# Designing a minibinder against an ISAzo13 family transposase

The target is an ISAzo13 family transposase from Bacteroidota, or possibly one domain of it. The site spans helices and loops, where many lysines and arginines lie among aromatic and aliphatic side chains.

Target sequence: MSSDTIGKLLKDMGYSLKINYKKIESNPRKSTPESRKKRDQQFTYISQMRESFLKQKSLMISVDSKKKESVGNFKNQGAIWCTNAKEVNAYDFLSLASGVFIPYGIYCINSNTGFVVGGISYNTAELAVNAIEKWWNMEALNMNLEHQSLLILADGGGSNGSKNKLWKLSIQNTLCDRYRINVTVCHYPPGTSKYNPIEHRLFSEISKNWAGEPLKDYETILNYINTTKTKTGLRVKAVLDETNYEKGRKISDDQMTEINIKYHEVHPQWNYTISPS

The binder is an acidic, 68-residue miniprotein with three helices, and it starts without a reliable placement on the target.

Starting sequence: MDEEIESFIDRILDAVEDEFELDIALMRVEYAYEEAVEEDGEEFDEEQEALFDEFADRLYAKAREREQ

Predicted complex (target, then binder):
């Protein structure tokens, strides 16, 4: 079974190329020669930006949120107590039982370190940017690197997406103005999130560490993340952000004009720099 | 068969100098797969994407092992 799986998949790839294998289309993702050219150009540009920031000794991070997880209802406290004894008081689990854990990950390319902020409310652009701010203060400032510029590699959608106005406004207010830094964002094109370093450098390793485990309470979740390590020397830290963020905040076009943003010539929708006001 | 896949992965990893070159190389392998599927008169769907994602996961895992 197991040792042949990838080999069979690659043979099935070649075999599928000869067979009209069309059953169900559930992903509207579209691939055309033009879209492939755009993706190639964007990846080349990201590589160039990485090299530039490396030479400047400037900080580079890859960011993403992961699917929220339910923190066990009455089972969080019950799982701990069930391991050791009898049924426990349900009201204690009621007060701690229901909740969500929304991981927002930050992978520092310079140092091969991970930083995960667990949100408890909504996966919003404010959670994302405040998570980056926590990383800046707790990790980045302690690194022997330049602290006037930051490169962020992100997916094109969601709370840190290229069309998300609150994402850009939050970067201006929370990062650029507060810390007097220039923030350059490069987005991965649609359908290419797998190539975002955080996916294969951080999240895959965290997933291995907690695979199949019940997510009983926040302490357990944080412990799984904090104990993630790899042969390559990855170190991960996790913290909880108990802030309640408002979902669905709308940002007017007038507010967008207040952002000190410079769109790059290469795919300006995906590449831009926000600077202090 | 695992040996063939591992050999293919090794050749890709030997040809690139760093992680970002690897991303570009792997993306171009995905393009070749997408073009082959389209040449057969099919649309690239979630099943085919998942198959490629498994290959990509294995390739990235081996890349990390080499960095030790």
């Amino acid at each position: 079974m197991s040792s042949d799986t990838i080999g069979k998949l690659l043979k099935d790839m070649g075999y599928s190329l000869k067979i009209n294998y069309k059953k169900i289309e559930s992903n509207p993702r579209k691939s055309t020669p033009e879209s492939r050219k755009k993706r190639d150009q964007q990846f080349t540009y990201i590589s160039q930006m990485r090299e530039s920031f490396l030479k400047q000794k400037s900080l580079m991070i890859s960011v993403d949120s992961k699917k929220k997880e339910s923190v066990g209802n009455f089972k969080n406290q019950g799982a701990i107590w069930c391991t050791n004894a009898k049924e426990v008081n349900a009201y204690d689990f009621l007060s701690l039982a229901s909740g969500v854990f929304i991981p927002y990950g930050i992978y520092c390319i310079n140092s091969n370190t991970g930083f995960v902020v667990g949100g408890i409310s909504y996966n919003t652009a404010e959670l994302a940017v405040n998570a980056i701010e926590k990383w800046w203060n707790m990790e980045a400032l302690n690194m022997n690197l330049e602290h006037q510029s930051l490169l962020i590699l992100a997916d094109g959608g969601g709370s840190n997406g290229s069309k998300n106005k609150l994402w850009k406004l939050s970067i201006q207010n929370t990062l650029c103005d507060r810390y007097r830094i220039n923030v350059t964002v490069c987005h991965y094109p649609p359908g290419t999130s797998k190539y975002n370093p955080i996916e294969h450098r951080l999240f895959s390793e965290i997933s291995k560490n907690w695979a199949g485990e019940p997510l009983k309470d926040y302490e357990t979740i944080l412990n799984y993340i904090n104990t993630t390590k790899t042969k390559t020397g990855l170190r991960v830290k996790a913290v909880l952000d108990e802030t309640n963020y408002e979902k669905g905040r709308k940002i007017s076009d007038d507010q967008m004009t207040e952002i000190n943003i410079k769109y790059h010539e290469v795919h300006p929708q995906w590449n831009y720099t926000i600077s202090p006001s | 068969m695992d040996e063939e896949i591992e050999s293919f992965i090794d050749r890709i990893l030997d040809a690139v100098e760093d992680e970002f070159e690897l991303d570009i190389a792997l993306m171009r392998v995905e393009y070749a797969y997408e073009e082959a599927v389209e040449e057969d008169g099919e649309e690239f769907d979630e099943e085919q994407e998942a198959l490629f994602d498994e290959f990509a996961d294995r390739l990235y895992a081996k890349a990390r092992e080499r960095e030790q």

All structures and changes in binding described here come from computation, and none is measured. Each design is made from, and compared with, the best one so far, called the baseline.

## Design 1: phenylalanine in place of Leu26

What does an aromatic ring do at this position in the binder's second helix?

Result: The replacement is predicted to diminish binding. Phenylalanine is hydrophobic like leucine, but larger and flatter. Neither version settles convincingly on the target, so contacts cannot explain the loss. Leu26 stays.

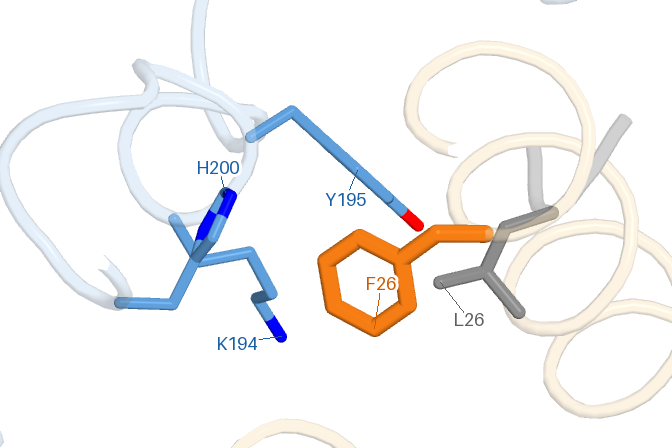
Phenylalanine (orange) in place of the binder's Leu26 (gray), with target Lys194, Tyr195 and His200 in blue. In every panel, a dashed line is a polar contact in that particular model; a bond that most other predictions lack is treated as absent in the text.

## Design 2: arginine in place of Glu65

How does the binder respond to a charge reversal near the end of its third helix?

Result: Predicted binding is essentially unchanged. The arginine makes no consistent contact with the target, which may be why its charge matters little. The starting design remains the baseline.

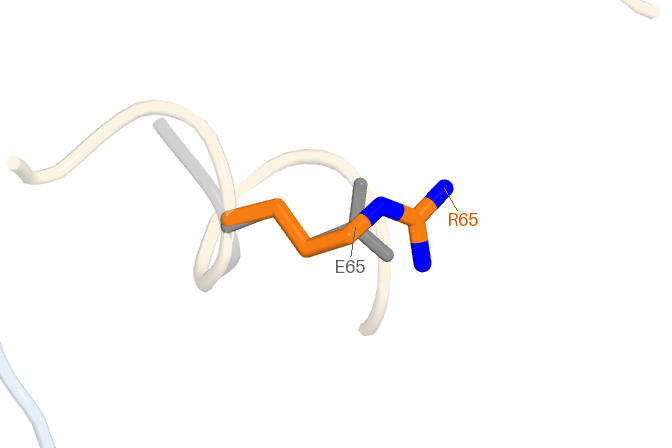
Arginine in place of the binder's Glu65, with the old binder overlaid on the new pose and no target residue near enough to draw.

## Design 3: glutamine in place of Glu35, valine in place of Glu42, threonine in place of Glu47

What follows from removing negative charges in the binder's second helix, third helix and connecting loop?

Result: Together, these replacements are predicted to diminish binding. Less attraction to a basic site is a possible cause, but neither design has a dependable pose against which to check that. All three glutamates stay.

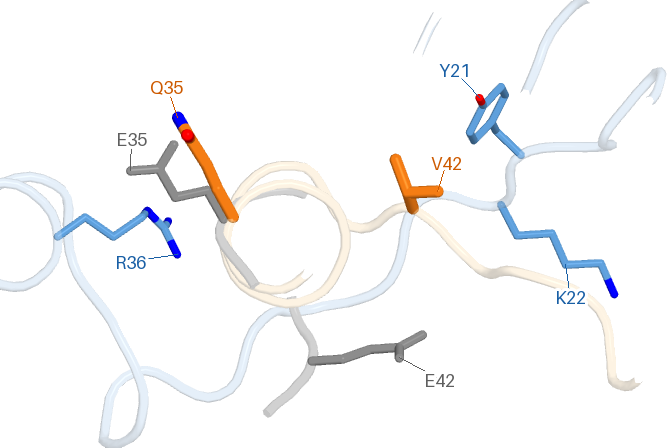
Valine in place of the binder's Glu42 and glutamine in place of Glu35, with target Tyr21, Lys22 and Arg36 and the old binder overlaid on the new pose.

## Design 4: aspartate in place of Tyr60

How does a short acid compare with an aromatic side chain in the binder's third helix?

Result: Aspartate is predicted to diminish binding, so Tyr60 is retained. The change removes a broad packing surface and brings in a residue less suited to helices. With both placements uncertain, the cause remains open.

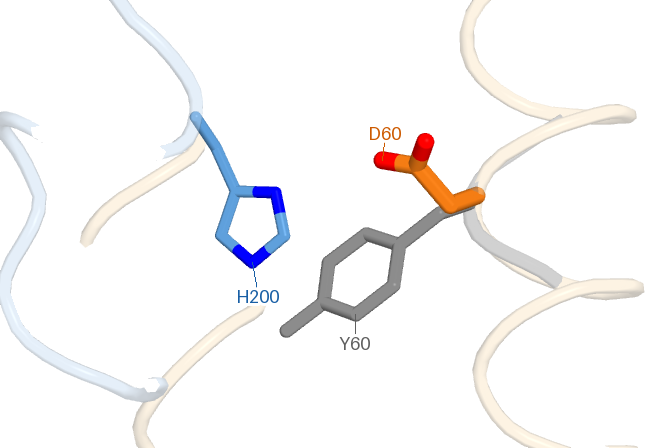
Aspartate in place of the binder's Tyr60, with target His200 and the old binder overlaid on the new pose.

## Design 5: tryptophan in place of Asp53

What happens when an acid in the same helix becomes aromatic?

Result: This replacement is also predicted to diminish binding. Tryptophan adds bulk and removes a negative charge, but there are no trustworthy contacts to show which matters. The baseline keeps Asp53.

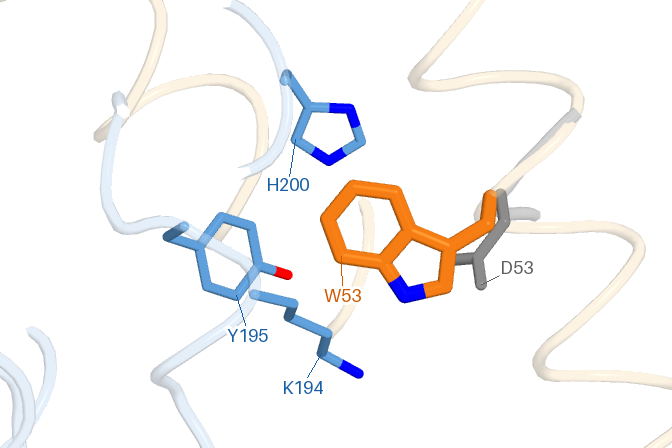
Tryptophan in place of the binder's Asp53, with target Lys194, Tyr195 and His200 and the old binder overlaid on the new pose.

## Design 6: glutamate in place of Asp23, glutamine in place of Glu46, tryptophan in place of Glu65

What is the effect of lengthening an acid in the binder's second helix while putting an amide and an aromatic ring in its third?

Result: The combination is predicted to diminish binding and is dropped. The binder still lacks a well-defined position on the target, and the separate effects cannot be untangled.

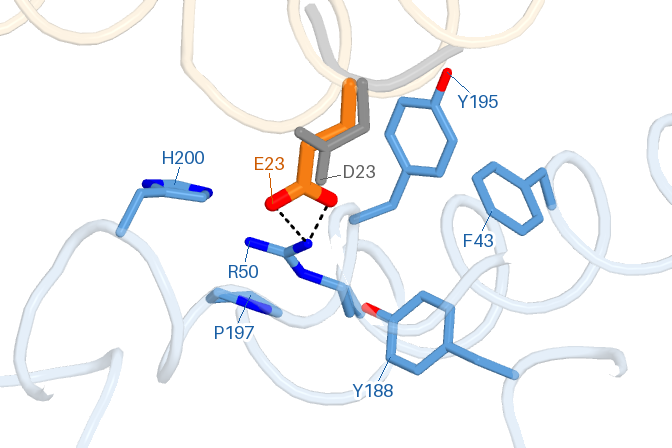
Glutamate in place of the binder's Asp23, with target residues including Phe43, Arg50 and Tyr195.

## Design 7: valine in place of Glu38

How does a small, branched hydrophobic residue fare in the loop after the binder's second helix?

Result: Valine is predicted to boost binding greatly, and this design becomes the baseline. The previously uncertain binder now takes a defined pose, in which Val38 rests against target Lys30 and forms a backbone hydrogen bond to it.

A glutamate might seem the natural partner for lysine, but lysine also has a long hydrocarbon stem that can suit a nonpolar neighbor. Valine may exploit that surface, or favor a loop shape that presents the backbone for bonding.

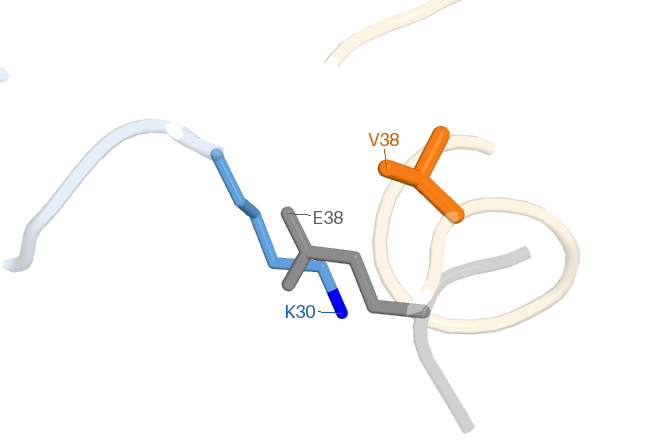
Valine in place of the binder's Glu38, with target Lys30 and the old binder overlaid on the new pose.

## Design 8: threonine in place of Asp45

What does a neutral polar residue do farther along that loop?

Result: Binding is predicted to stay about level. Asp45 has no lasting target contact, and threonine only grazes target Tyr21, suggesting a peripheral position. Elsewhere, binder Gln68 loses its hydrogen bond to the backbone of target Lys231. The replacement is not carried forward.

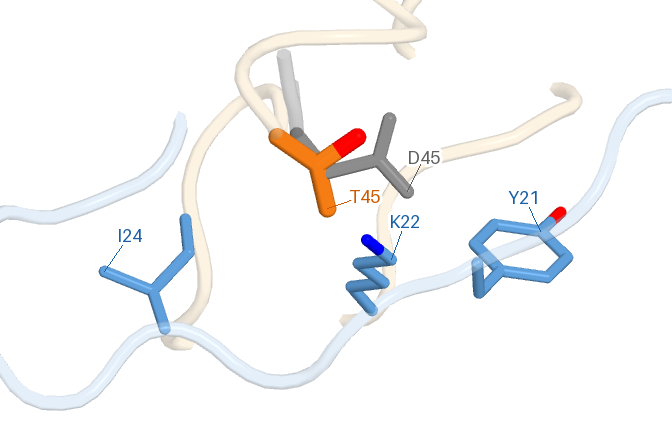
Threonine in place of the binder's Asp45, with target Tyr21, Lys22 and Ile24.

## Design 9: aspartate in place of Glu30

What happens when this acid in the binder's second helix is shortened by one carbon?

Result: The shorter side chain is predicted to diminish binding sharply. In the baseline, Glu30 forms a salt bridge with target Arg39 and a hydrogen bond to target Tyr195. With aspartate, the binder can no longer be placed reliably. Since the charge is unchanged, glutamate's reach or its greater preference for helices probably matters. Glu30 stays.

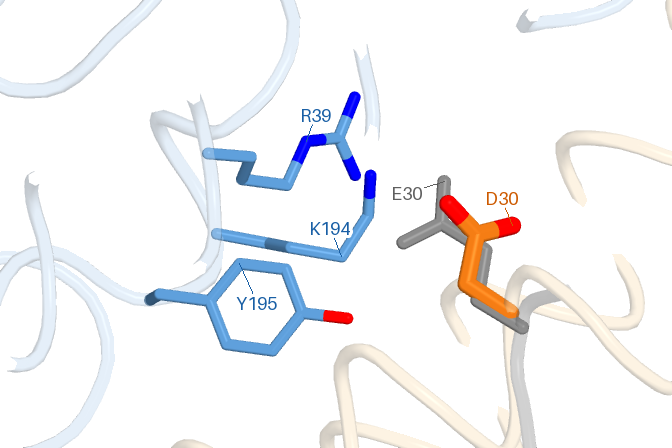
Aspartate in place of the binder's Glu30, overlaid on the baseline pose with target Arg39, Lys194 and Tyr195.

## Design 10: glutamine in place of Arg11, arginine in place of Glu30, leucine in place of Glu42

How do charge changes in the binder's first helix, second helix and following loop add up?

Result: They are predicted to diminish binding severely, and the baseline stands. The defined pose disappears. Beforehand, Arg11 has no stable target contact, Glu30 engages target Arg39 and Tyr195, and Glu42 bonds backbone to backbone with target Lys30. Putting a positive charge near target Arg39 is a plausible cause, consistent with this position's sensitivity in Design 9, but the other replacements may contribute.

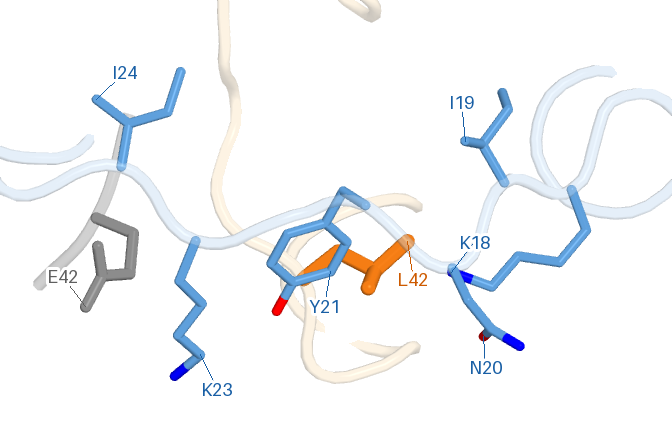
Leucine in place of the binder's Glu42, overlaid on the baseline pose with target residues including Ile19, Tyr21, Lys23 and Ile24.

## Design 11: aspartate in place of Glu19

What does shortening an acid do near the start of the binder's second helix?

Result: Predicted binding is about the same. Glu19 forms salt bridges with target Arg50 and Arg201, whereas aspartate keeps only the link to Arg201. The pose shifts, and binder Arg64 loses its hydrogen bond to the backbone of target His200 and its salt bridge with target Glu205. It also escapes the like charge of target Lys208, which may offset those losses. The baseline keeps Glu19.

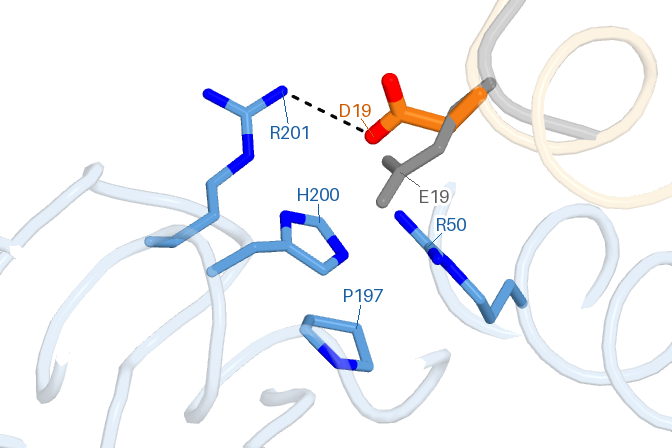
Aspartate in place of the binder's Glu19, with target Arg50, Pro197, His200 and Arg201.

## Design 12: proline in place of Glu19

How does proline fare at the same position?

Result: Proline is predicted to diminish binding greatly and is not kept. The salt bridges from position 19 vanish, leaving only a glancing contact with target Arg201. As the binder shifts, its Phe20 leaves target Phe43, Thr44 and Ser47 for target Arg50. Binder Asp23 gains a salt bridge with that arginine, and binder Ile24 meets target Phe43, but these gains apparently do not compensate.

Because aspartate is tolerated, the likely causes are the missing charge, proline's constraint on the backbone, or both.

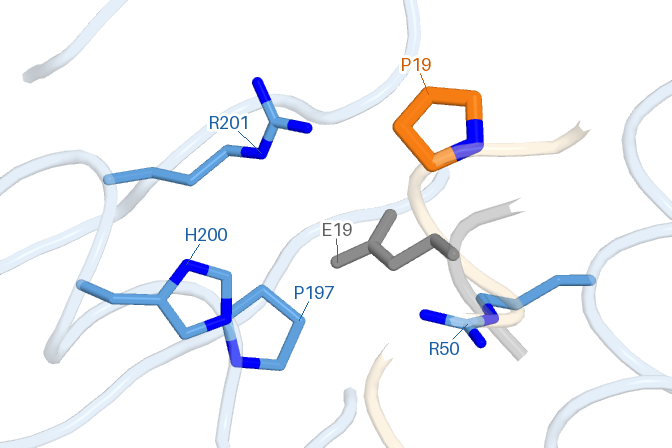
Proline in place of the binder's Glu19, with target Arg50, Pro197, His200 and Arg201.

## Design 13: histidine in place of Arg64

What follows when a long, positive side chain in the binder's third helix becomes a compact, mostly neutral ring?

Result: Histidine is predicted to boost binding, giving a new baseline. Arg64 bonds to the backbone of target His200 and pairs with target Glu205, but lies near the positive target Lys208. His64 instead nestles against target His200 and Arg201 and hydrogen-bonds to both. The pose shifts, costing binder Glu35 its salt bridge with target Lys30. A neutral ring plausibly suits this patch because it offers packing and hydrogen bonds without charge repulsion.

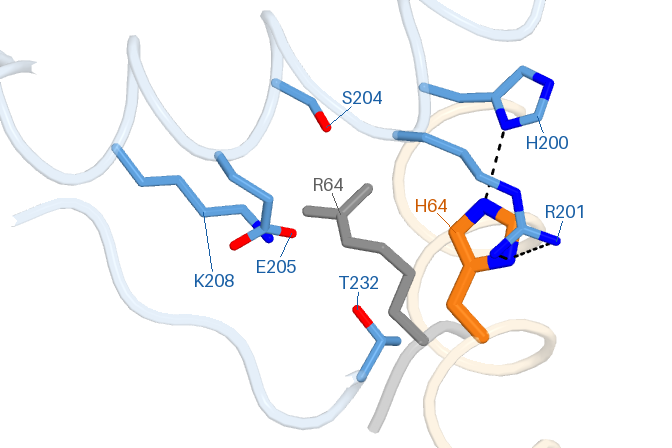
Histidine in place of the binder's Arg64, with target residues including His200, Arg201, Glu205 and Lys208.

## Design 14: isoleucine in place of Ala15, tyrosine in place of Phe44, glutamine in place of Glu49

What comes of adding bulk to the binder's first helix, adding a hydroxyl to its loop and neutralizing an acid in its third helix?

Result: The set is predicted to boost binding, and all three replacements enter the baseline. Position 15 has no persistent target contact before or after. Tyr44 gains a hydrogen bond that Phe44 lacks, joining its backbone to that of target Pro28, so the new hydroxyl is not the bonding group. Gln49 lies against the same proline, whereas Glu49 only brushes target Ser26.

Elsewhere, binder Glu30 switches its salt bridge from target Arg39 to Lys194, binder Ala32 gains a backbone hydrogen bond to target Ser3, and binder Glu35 pairs with target Lys30 again. Binder Met27 loses its packing with target Arg39 and its backbone bond to target Tyr195. A closer fit around target Pro28 may help, but no single replacement can be credited.

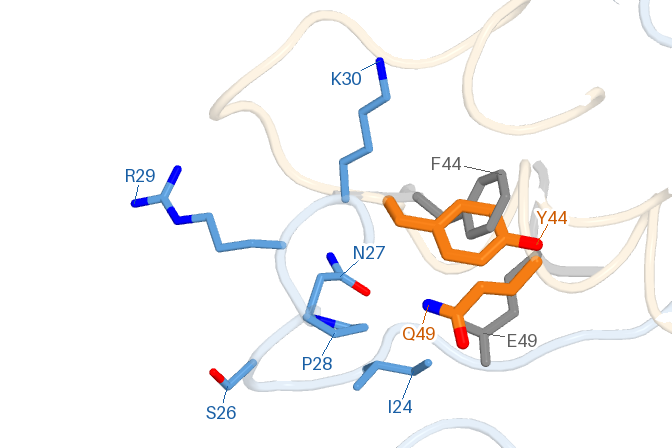
Tyrosine in place of the binder's Phe44 and glutamine in place of Glu49, with target residues including Ser26, Asn27, Pro28 and Lys30.

## Design 15: phenylalanine in place of Tyr33, lysine in place of Glu35, isoleucine in place of Tyr44

What happens when the binder's second helix has a hydroxyl removed and a charge reversed, while a loop residue turns aliphatic?

Result: These replacements are predicted to diminish binding steeply, and none is retained. The binder shifts, with Phe33 contacting target Ile19 where Tyr33 meets target Leu10. Glu35's salt bridges with target Lys30 and Arg36 give way to faint contacts between Lys35 and target Lys23 and Ile24. Ile44 lacks the backbone bond to target Pro28.

Binder Met27 regains target Arg39, but binder Glu4 and Ile5 leave target Leu9, and binder Arg28 loses its salt bridge with target Asp40. Repulsion of Lys35 by the basic patch could drive this rearrangement, although it is not tested alone.

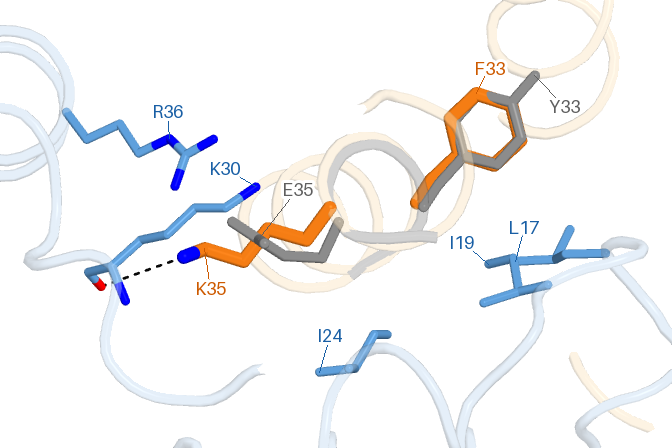
Lysine in place of the binder's Glu35 and phenylalanine in place of Tyr33, with target residues including Ile19, Lys30 and Arg36 and the old binder overlaid on the new pose.

## Design 16: proline in place of Ala32

How does proline compare with alanine within the binder's second helix?

Result: It is predicted to diminish binding by a wide margin, so Ala32 stays. Alanine sits against target Ser3 and makes a backbone hydrogen bond to it, while the proline version has no dependable pose. Proline lacks the amide hydrogen that helical bonding needs, and probably distorts a helix that carries much of the interface.

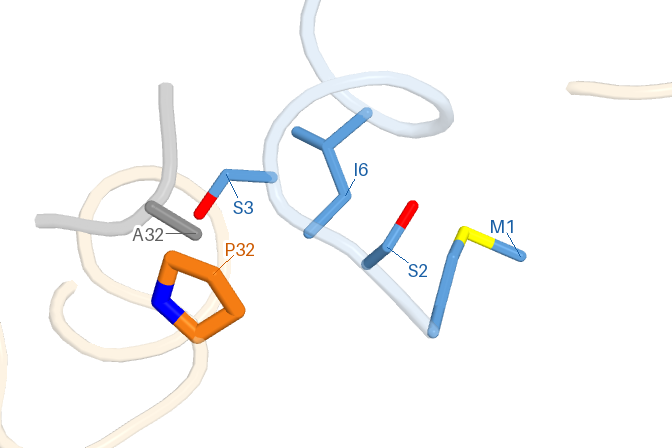
Proline in place of the binder's Ala32, overlaid on the baseline pose with target Met1, Ser2, Ser3 and Ile6.

## What the predictions favor

Design 14 is the best overall, with a confidently modelled interface and far better predicted binding than the start. It carries isoleucine in place of Ala15, valine in place of Glu38, tyrosine in place of Phe44, glutamine in place of Glu49 and histidine in place of Arg64.

Final sequence: MDEEIESFIDRILDIVEDEFELDIALMRVEYAYEEAVVEDGEEYDEEQQALFDEFADRLYAKAHEREQ

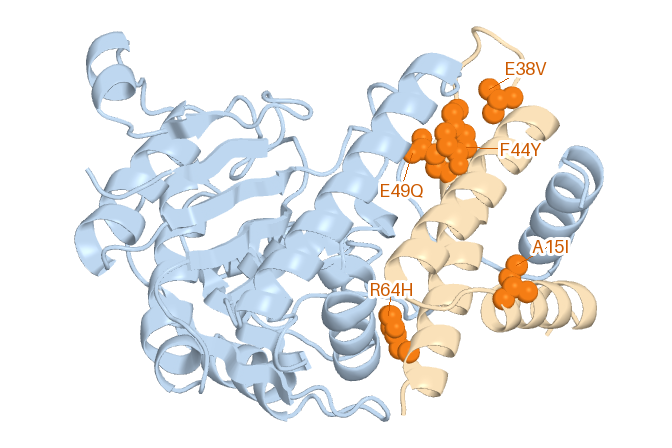
The final complex, with the target pale blue, the binder pale orange and the side chains that differ from the start as orange spheres.

Along the binder's second helix, the predictions favor acids facing basic residues. Position 19 accepts glutamate or aspartate near target Arg201, position 30 prefers glutamate, here beside target Lys194 and Tyr195, and Glu35 pairs with target Lys30 and Arg36. Binder Phe20 and Met27 cover target Phe43, while binder Phe8, Phe52 and Phe55 meet the hydrophobic patch around target Leu9, Leu10 and Met13, though these binder positions are never varied.

Elsewhere, the predictions favor uncharged residues that combine packing with hydrogen bonds: valine at 38 against target Lys30, and histidine at 64 against target His200 and Arg201. Binder Tyr44 and Gln49 beside target Pro28 are supported only as a set with Ile15.

The predictions argue against proline at binder positions 19 and 32, a shorter acid at 30, and combinations that put positive charge at 30 or 35.